# Side-chain substitutions in a nanobody against an RHS repeat protein

A lone tyrosine stood out on this face of the RHS repeat protein from Betaproteobacteria, the only aromatic ring among the hydrophobic residues of the site. Around it lay a greasy loop, strands bearing aliphatic side chains and threonines, and an acidic patch. All structures and binding effects described here were computed, with none measured experimentally.

Target sequence: MTTHAPATLRHFVTYTGVSLPLRLTTPLEASDLQNRITFYRAYYNAQDQLTDVEKVVYGEIESSHHYLYHANGTLQQARIVVVADEETTLMTFAEDGTLLSTETIA

Starting nanobody: EVQLVESGGGLVQPGGSLTLSCAASGFTVRDSFMAWYRQAPGKKRELVAYIDILGKTKYMKSVKGRFTISRDNAKNSVYLQMNSLRAEDTAVYYCAAKDLPDFIRYWGQGTLVTVSS

The predicted pose of the binder on its target:
Amino acid sequence: MTTHAPATLRHFVTYTGVSLPLRLTTPLEASDLQNRITFYRAYYNAQDQLTDVEKVVYGEIESSHHYLYHANGTLQQARIVVVADEETTLMTFAEDGTLLSTETIA
Amino acid sequence: EVQLVESGGGLVQPGGSLTLSCAASGFTVRDSFMAWYRQAPGKKRELVAYIDILGKTKYMKSVKGRFTISRDNAKNSVYLQMNSLRAEDTAVYYCAAKDLPDFIRYWGQGTLVTVSS
């Protein structure tokens, strides 16, 4: 069981660009989620860093990202799960943002 | 918009060799996670070979040492060199790409490889 202690939960329509962590955009209020087929659900820690993102489609999570950060605040690790693919991708980054490795886990 | 087109499949004898090609358009293979999958009748589609953004490769156990994945950035293409082919390698082979940052997977149409005497 994963212990989850988020400071903030936010919702968004989509993201922009190709970077990680996702640059989520077009904020939604909880009341805006009625009748919306697709949206992103985002969890932030006490340092206002994005730690988890879930793409929700028809009420089901289709993909998720989990992010860990270096002490200096830069991305250390991204774990990406796409449910239909039954695969997890792990990406590891140096403190200067350099991608160090990738790994695919079935 | 995104397209992956496989070619090079066919009938080959056990012990023979075959090169599969995957021509990509709508994105750059240099900056993508690229893979070959295969699906034999009645079996789940399985990962055969993978090349990550850094150029690091991985192979399923049964093909390691026999198959080589590579990419050619000038031709925006990915290849699978298959050597020492066995009957168990008979399958439809699919080229696949993962698109950053949402990791949407794109598939080609597949190319049939038949290894038979």

Numbering is sequential along each chain and follows no antibody scheme. In the starting model, the nanobody's CDR3 set P101 against target Y15, V18 and L22, and F103 against target I80 and T89, while its K98 and R105 formed salt bridges with target E87. F33 of CDR1 lay across target T89, M91 and T102, and CDR2 met the target between L99 and T104. Each mutant was built from and compared with the reference, the best design up to that point.

## 1. F103→Y

The F103→Y substitution in CDR3 was expected to reduce affinity. The phenylalanine had rested on target I80 and T89, whereas the mutant could not be placed reliably. The added hydroxyl may have been too bulky or polar for that spot, although without a trustworthy pose this remained a guess.

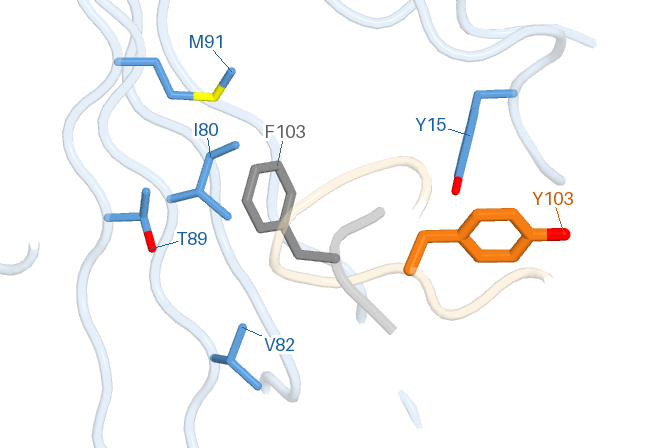
F103→Y, with the old side chain in gray, the new one in orange, and target Y15, I80, V82, T89 and M91 in blue. The close-ups each come from a single predicted structure, whose polar contacts are dashed; the discussion ignores those that don't recur across predictions.

## 2. F103→L

With F103→L, computed binding went up, and this mutant became the reference. Leucine kept the ring's contacts with target I80 and T89. Elsewhere, binder K56 gained a hydrogen bond to the backbone of target T102, and binder D52 stopped packing against that threonine. A smaller, flexible aliphatic side chain probably fitted the strand surface more comfortably than a rigid ring.

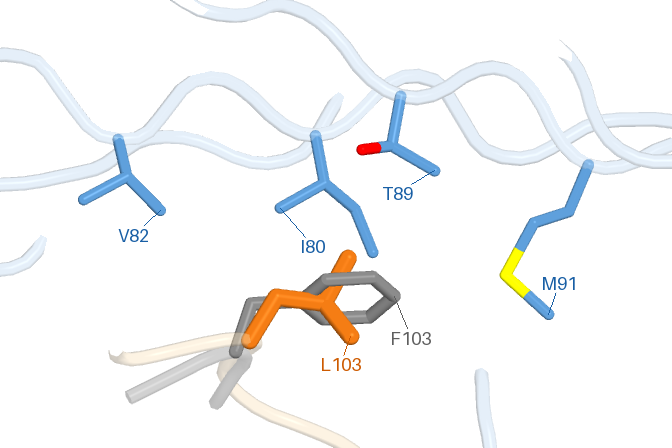
F103→L beside target I80, V82, T89 and M91.

## 3. L103→I

The L103→I mutant was expected to be a much weaker binder. The side chain left target I80 and T89 for Y15, and the nanobody shifted. New contacts formed, but binder K98 lost its salt bridge to target E87, and binder F33 and L100 came off target T89 and M91, respectively. Since the two side chains are isomers, the likely problem was shape: isoleucine branches at the β-carbon, next to the backbone.

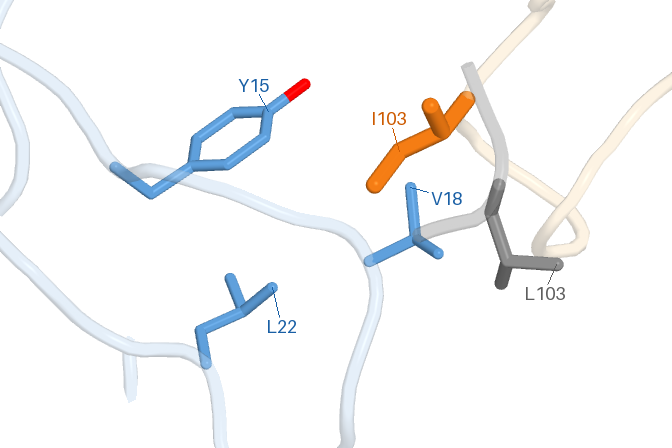
L103→I with target Y15, V18 and L22, the old binder superimposed on the new pose.

## 4. F33→L

In CDR1, F33→L sent computed binding sharply down. Phenylalanine had spanned target T89 and T102, but leucine reached only T102. Binder L54 and K56 also traded their contacts with target S101 and T102 for ones with target L100. The breadth of the ring seemed necessary to bridge the two threonines, and F33 stayed.

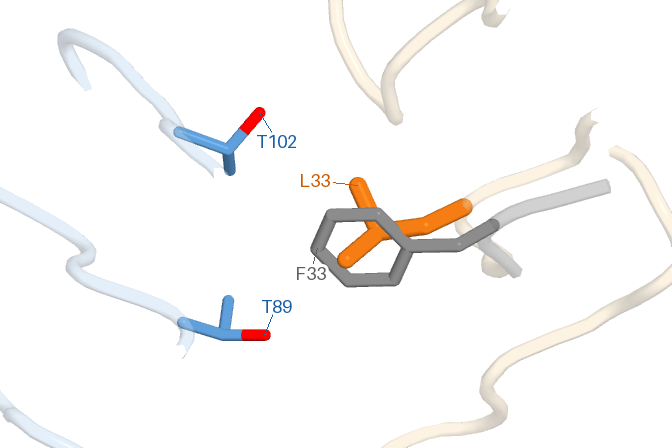
F33→L with target T89 and T102.

## 5. P101→T

P101→T in CDR3 was expected to reduce affinity greatly. Proline had nestled among target Y15, V18, L20 and L22, and the threonine mutant yielded no dependable pose. Proline both restrains the backbone and offers a compact nonpolar ring, so the substitution may have cost loop shape as well as packing.

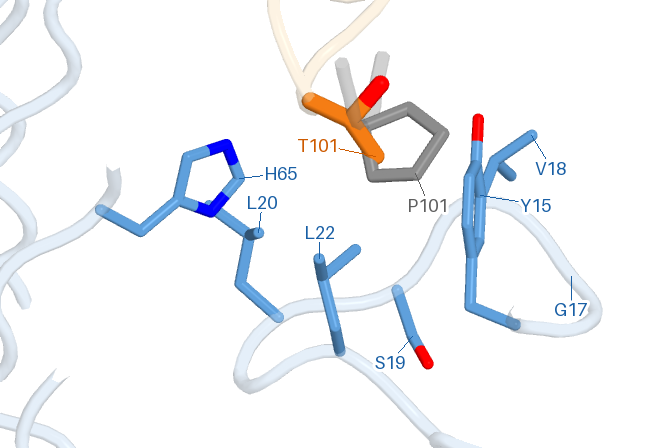
P101→T among target Y15, V18, L20, L22 and their neighbors.

## 6. L103→V

Computed binding dropped steeply with L103→V. Like isoleucine, valine abandoned target I80 and T89 for Y15, and the pose moved. Binder P101 left target Y15 to occupy the vacated spot, while binder F33 and L100 again lost target T89 and M91. The parallel strengthened the inference that β-branching suited this position poorly.

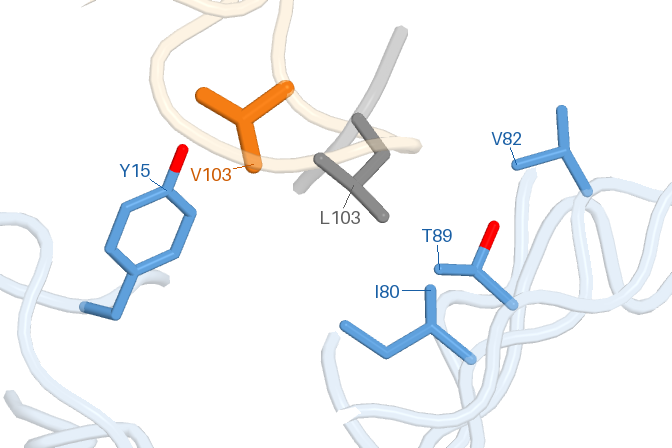
L103→V with target Y15, I80, V82 and T89.

## 7. Y50→N

The CDR2 mutant Y50→N was expected to be a stronger binder and replaced the reference, carrying L103 with it. Tyrosine had only grazed target T104, and asparagine made no persistent contact with the target. The ring was apparently dispensable, but the contacts did not explain why replacing it helped.

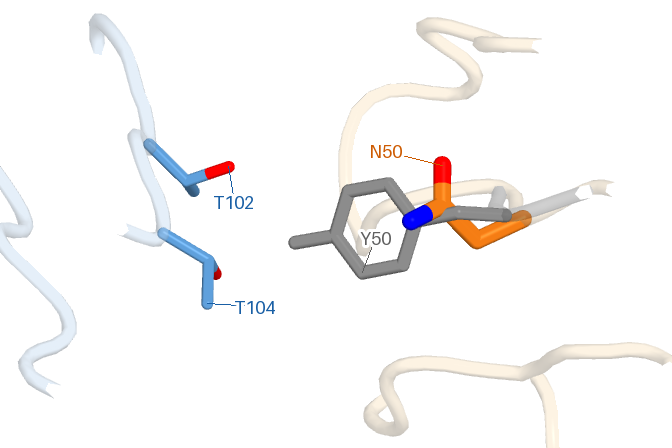
Y50→N near target T102 and T104.

## 8. D31→K

Reversing a CDR1 charge with D31→K lowered computed binding. Neither side chain engaged the target steadily, yet the nanobody moved. Binder Y37 reached target D85, binder F33 exchanged target T102 for M91, and binder L54 and L100 lost target L99 and M91. The effect was presumably indirect, through loop conformation or longer-range electrostatics.

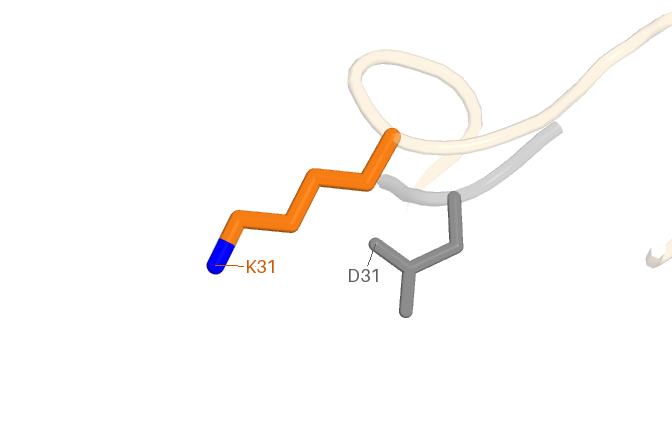
D31→K, with no target residue near enough to be drawn.

## 9. L103→F

Restoring phenylalanine with L103→F, now alongside N50, was expected to reduce affinity substantially. Both side chains sat on target I80 and T89, so the contacts alone did not account for the loss. The result did agree with the earlier preference for leucine.

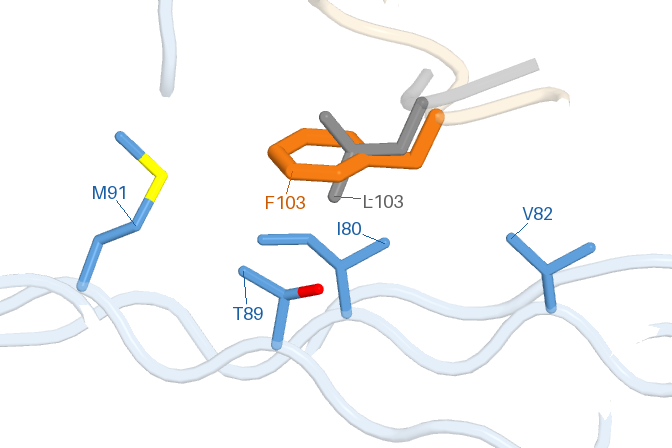
L103→F against target I80, V82, T89 and M91.

## 10. D99→P

D99→P in CDR3 was expected to enhance affinity, and it joined N50 and L103 in the reference. Neither aspartate nor proline held a contact with the target. Their neighbors did more, however: binder L100 now packed against target L20, and binder I104 against target V82. Proline may have held the loop in a shape that presented those side chains, although removing a negative charge could also have helped against an acidic target.

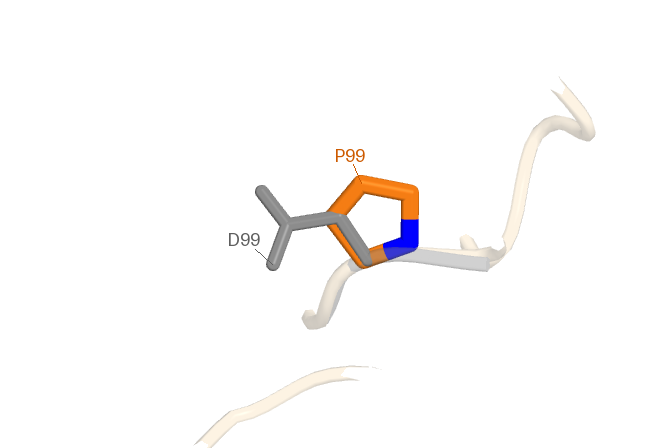
D99→P, with no target residue within drawing distance.

## 11. L54→F

Computed binding went down with L54→F in CDR2. Leucine had touched target L99 and S101, and phenylalanine extended this to target L100 and T102. Meanwhile, binder D52 lost its hydrogen bond to target T102, binder F33 left target T89, and binder L100 left target L20. The ring appeared to gain local contact at the expense of the wider interface.

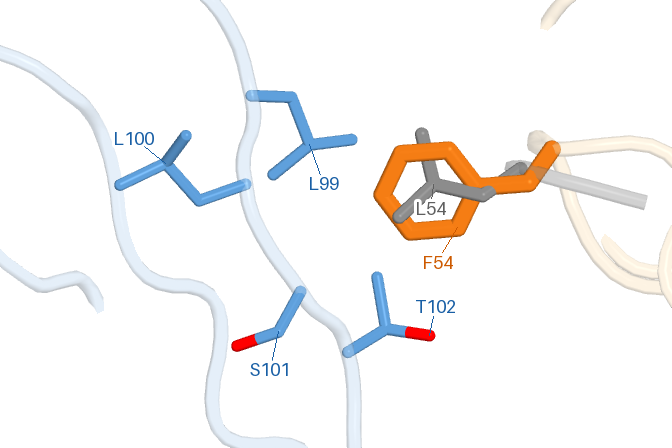
L54→F along target L99, L100, S101 and T102.

## 12. R105→K

R105→K in CDR3 left computed binding essentially unchanged, so the reference kept arginine. Arginine had formed salt bridges with target D85 and E87; lysine retained the E87 bridge and simply packed against D85. Either positive side chain seemed adequate for this acidic patch.

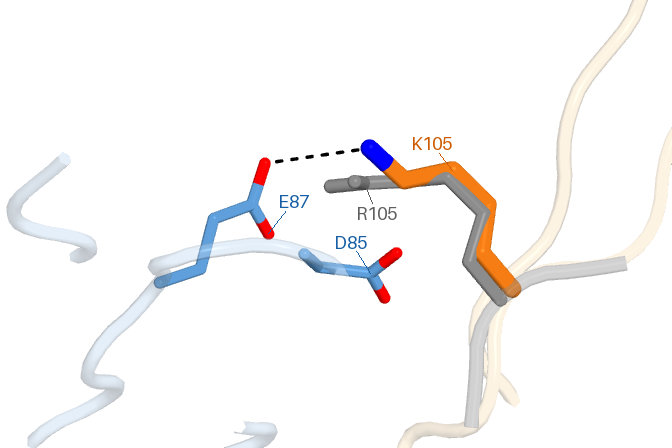
R105→K facing target D85 and E87.

## 13. P101→V

The P101→V mutant was expected to be a far weaker binder. Valine still met target Y15, V18 and L22 but missed L20. Binder D102 also lost its hydrogen bond to target Y15, and binder I104 slipped off target V82. Hydrophobicity alone was apparently insufficient, which suggested that proline's geometry helped position its neighbors.

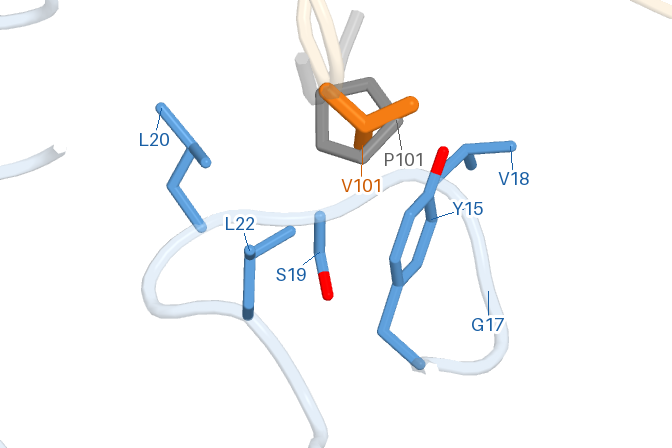
P101→V with target Y15, G17, V18, S19, L20 and L22.

## 14. P101→M

With P101→M, computed binding fell heavily. No credible pose emerged to replace proline's fit against target Y15, V18, L20 and L22. A long, flexible side chain had thus joined threonine and valine as a poor substitute, again pointing to the compact, constrained ring.

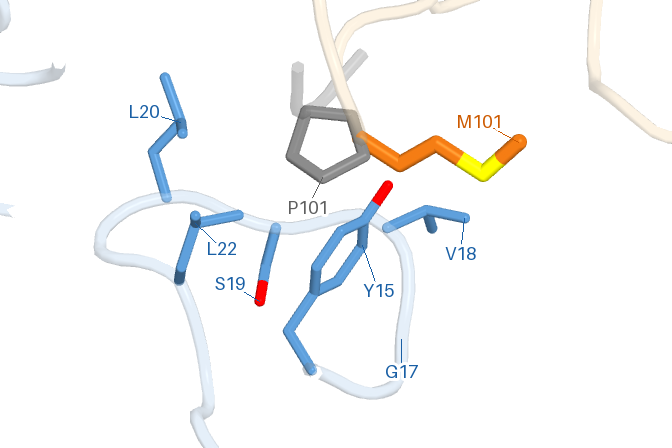
P101→M beside target Y15 and the loop bearing V18, L20 and L22.

## 15. L103→F

Repeated in the reference containing P99, L103→F was expected to reduce affinity. Phenylalanine kept target I80 and T89 and also reached M91, yet the broader contact brought no advantage. Leucine was preferred in every background in which the two were compared, plausibly because it fitted with less strain.

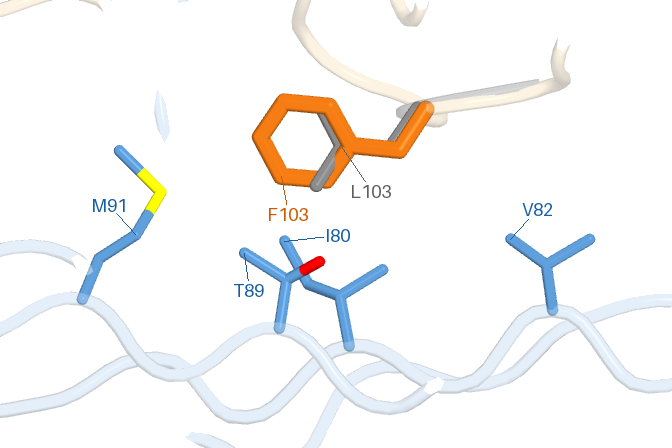
L103→F with target I80, V82, T89 and M91.

## 16. L54→I

L54→I made little difference to computed binding, and leucine stayed. Isoleucine added target L100 and T102 to the existing L99 and S101 contacts, as phenylalanine had, but without the losses elsewhere. Unlike binder position 103, this one seemed to tolerate β-branching.

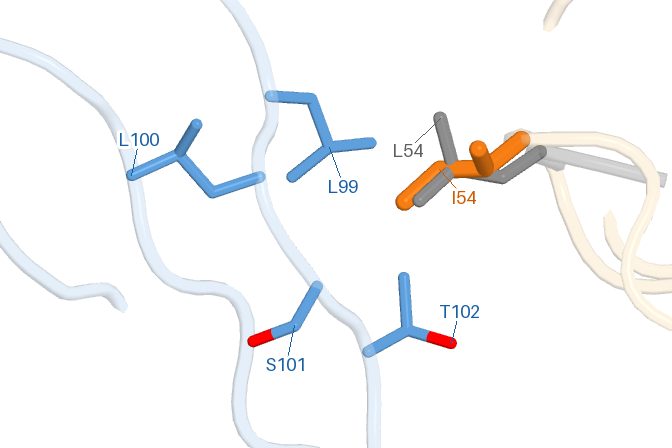
L54→I next to target L99, L100, S101 and T102.

## 17. I104→T

The CDR3 substitution I104→T was expected to leave affinity about the same and was not carried forward. Isoleucine had leaned on target V82, while threonine made no lasting contact. That interaction therefore probably contributed little, and was unlikely to be the main reason D99→P had helped.

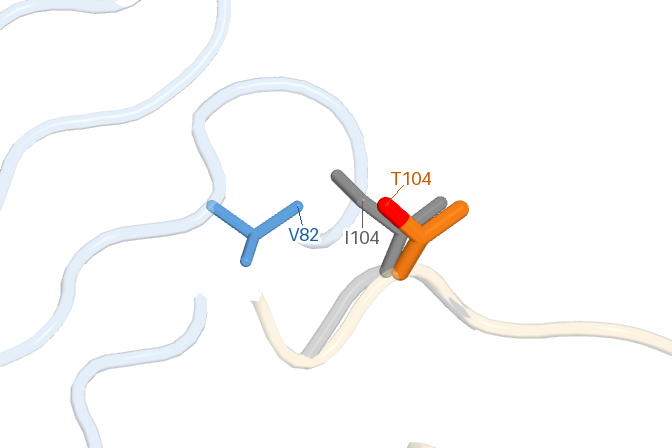
I104→T near target V82.

## The final design and what the target favored

The best design combined Y50→N, D99→P and F103→L. It was expected to be a much stronger binder than the starting nanobody, and its interface was modelled with confidence.

Final nanobody: EVQLVESGGGLVQPGGSLTLSCAASGFTVRDSFMAWYRQAPGKKRELVANIDILGKTKYMKSVKGRFTISRDNAKNSVYLQMNSLRAEDTAVYYCAAKPLPDLIRYWGQGTLVTVSS

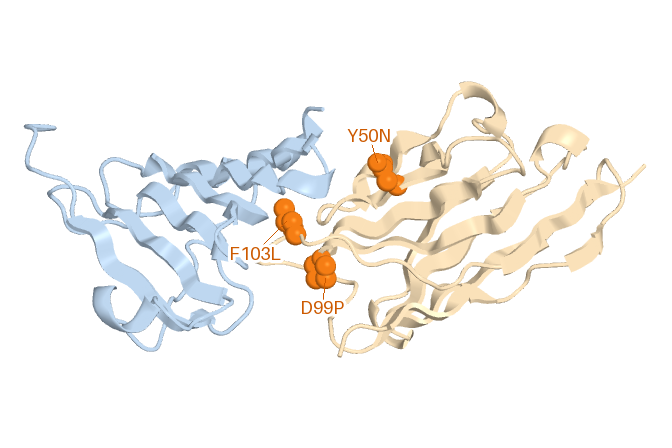
The whole final complex, with the target in pale blue, the binder in pale orange and the side chains that differ from the start as orange spheres.

The predictions favored a CDR3 with closely matched nonpolar shapes: proline at 101 against target Y15 and the adjoining hydrophobic loop, and leucine at 103 on target I80 and T89. In CDR1, they favored phenylalanine at 33 to span target T89 and T102. Around this core, leucine or isoleucine served at binder position 54, and arginine or lysine at 105 joined binder K98 at the acidic patch. Binder D52 and D102 donated no side-chain variants to the comparison, but formed modelled hydrogen bonds with target T102 and Y15. Away from direct contact, the binder did better with proline at 99 and asparagine at 50, while position 104 tolerated threonine.

The predictions argued against β-branched or aromatic residues at binder position 103, replacing the proline at 101, shrinking 33 to leucine, enlarging 54 to phenylalanine, and putting lysine at 31. Touching more of the target did not by itself raise computed binding; the preferred side chains appeared to be those that fitted their own spot and left the rest of the interface seated.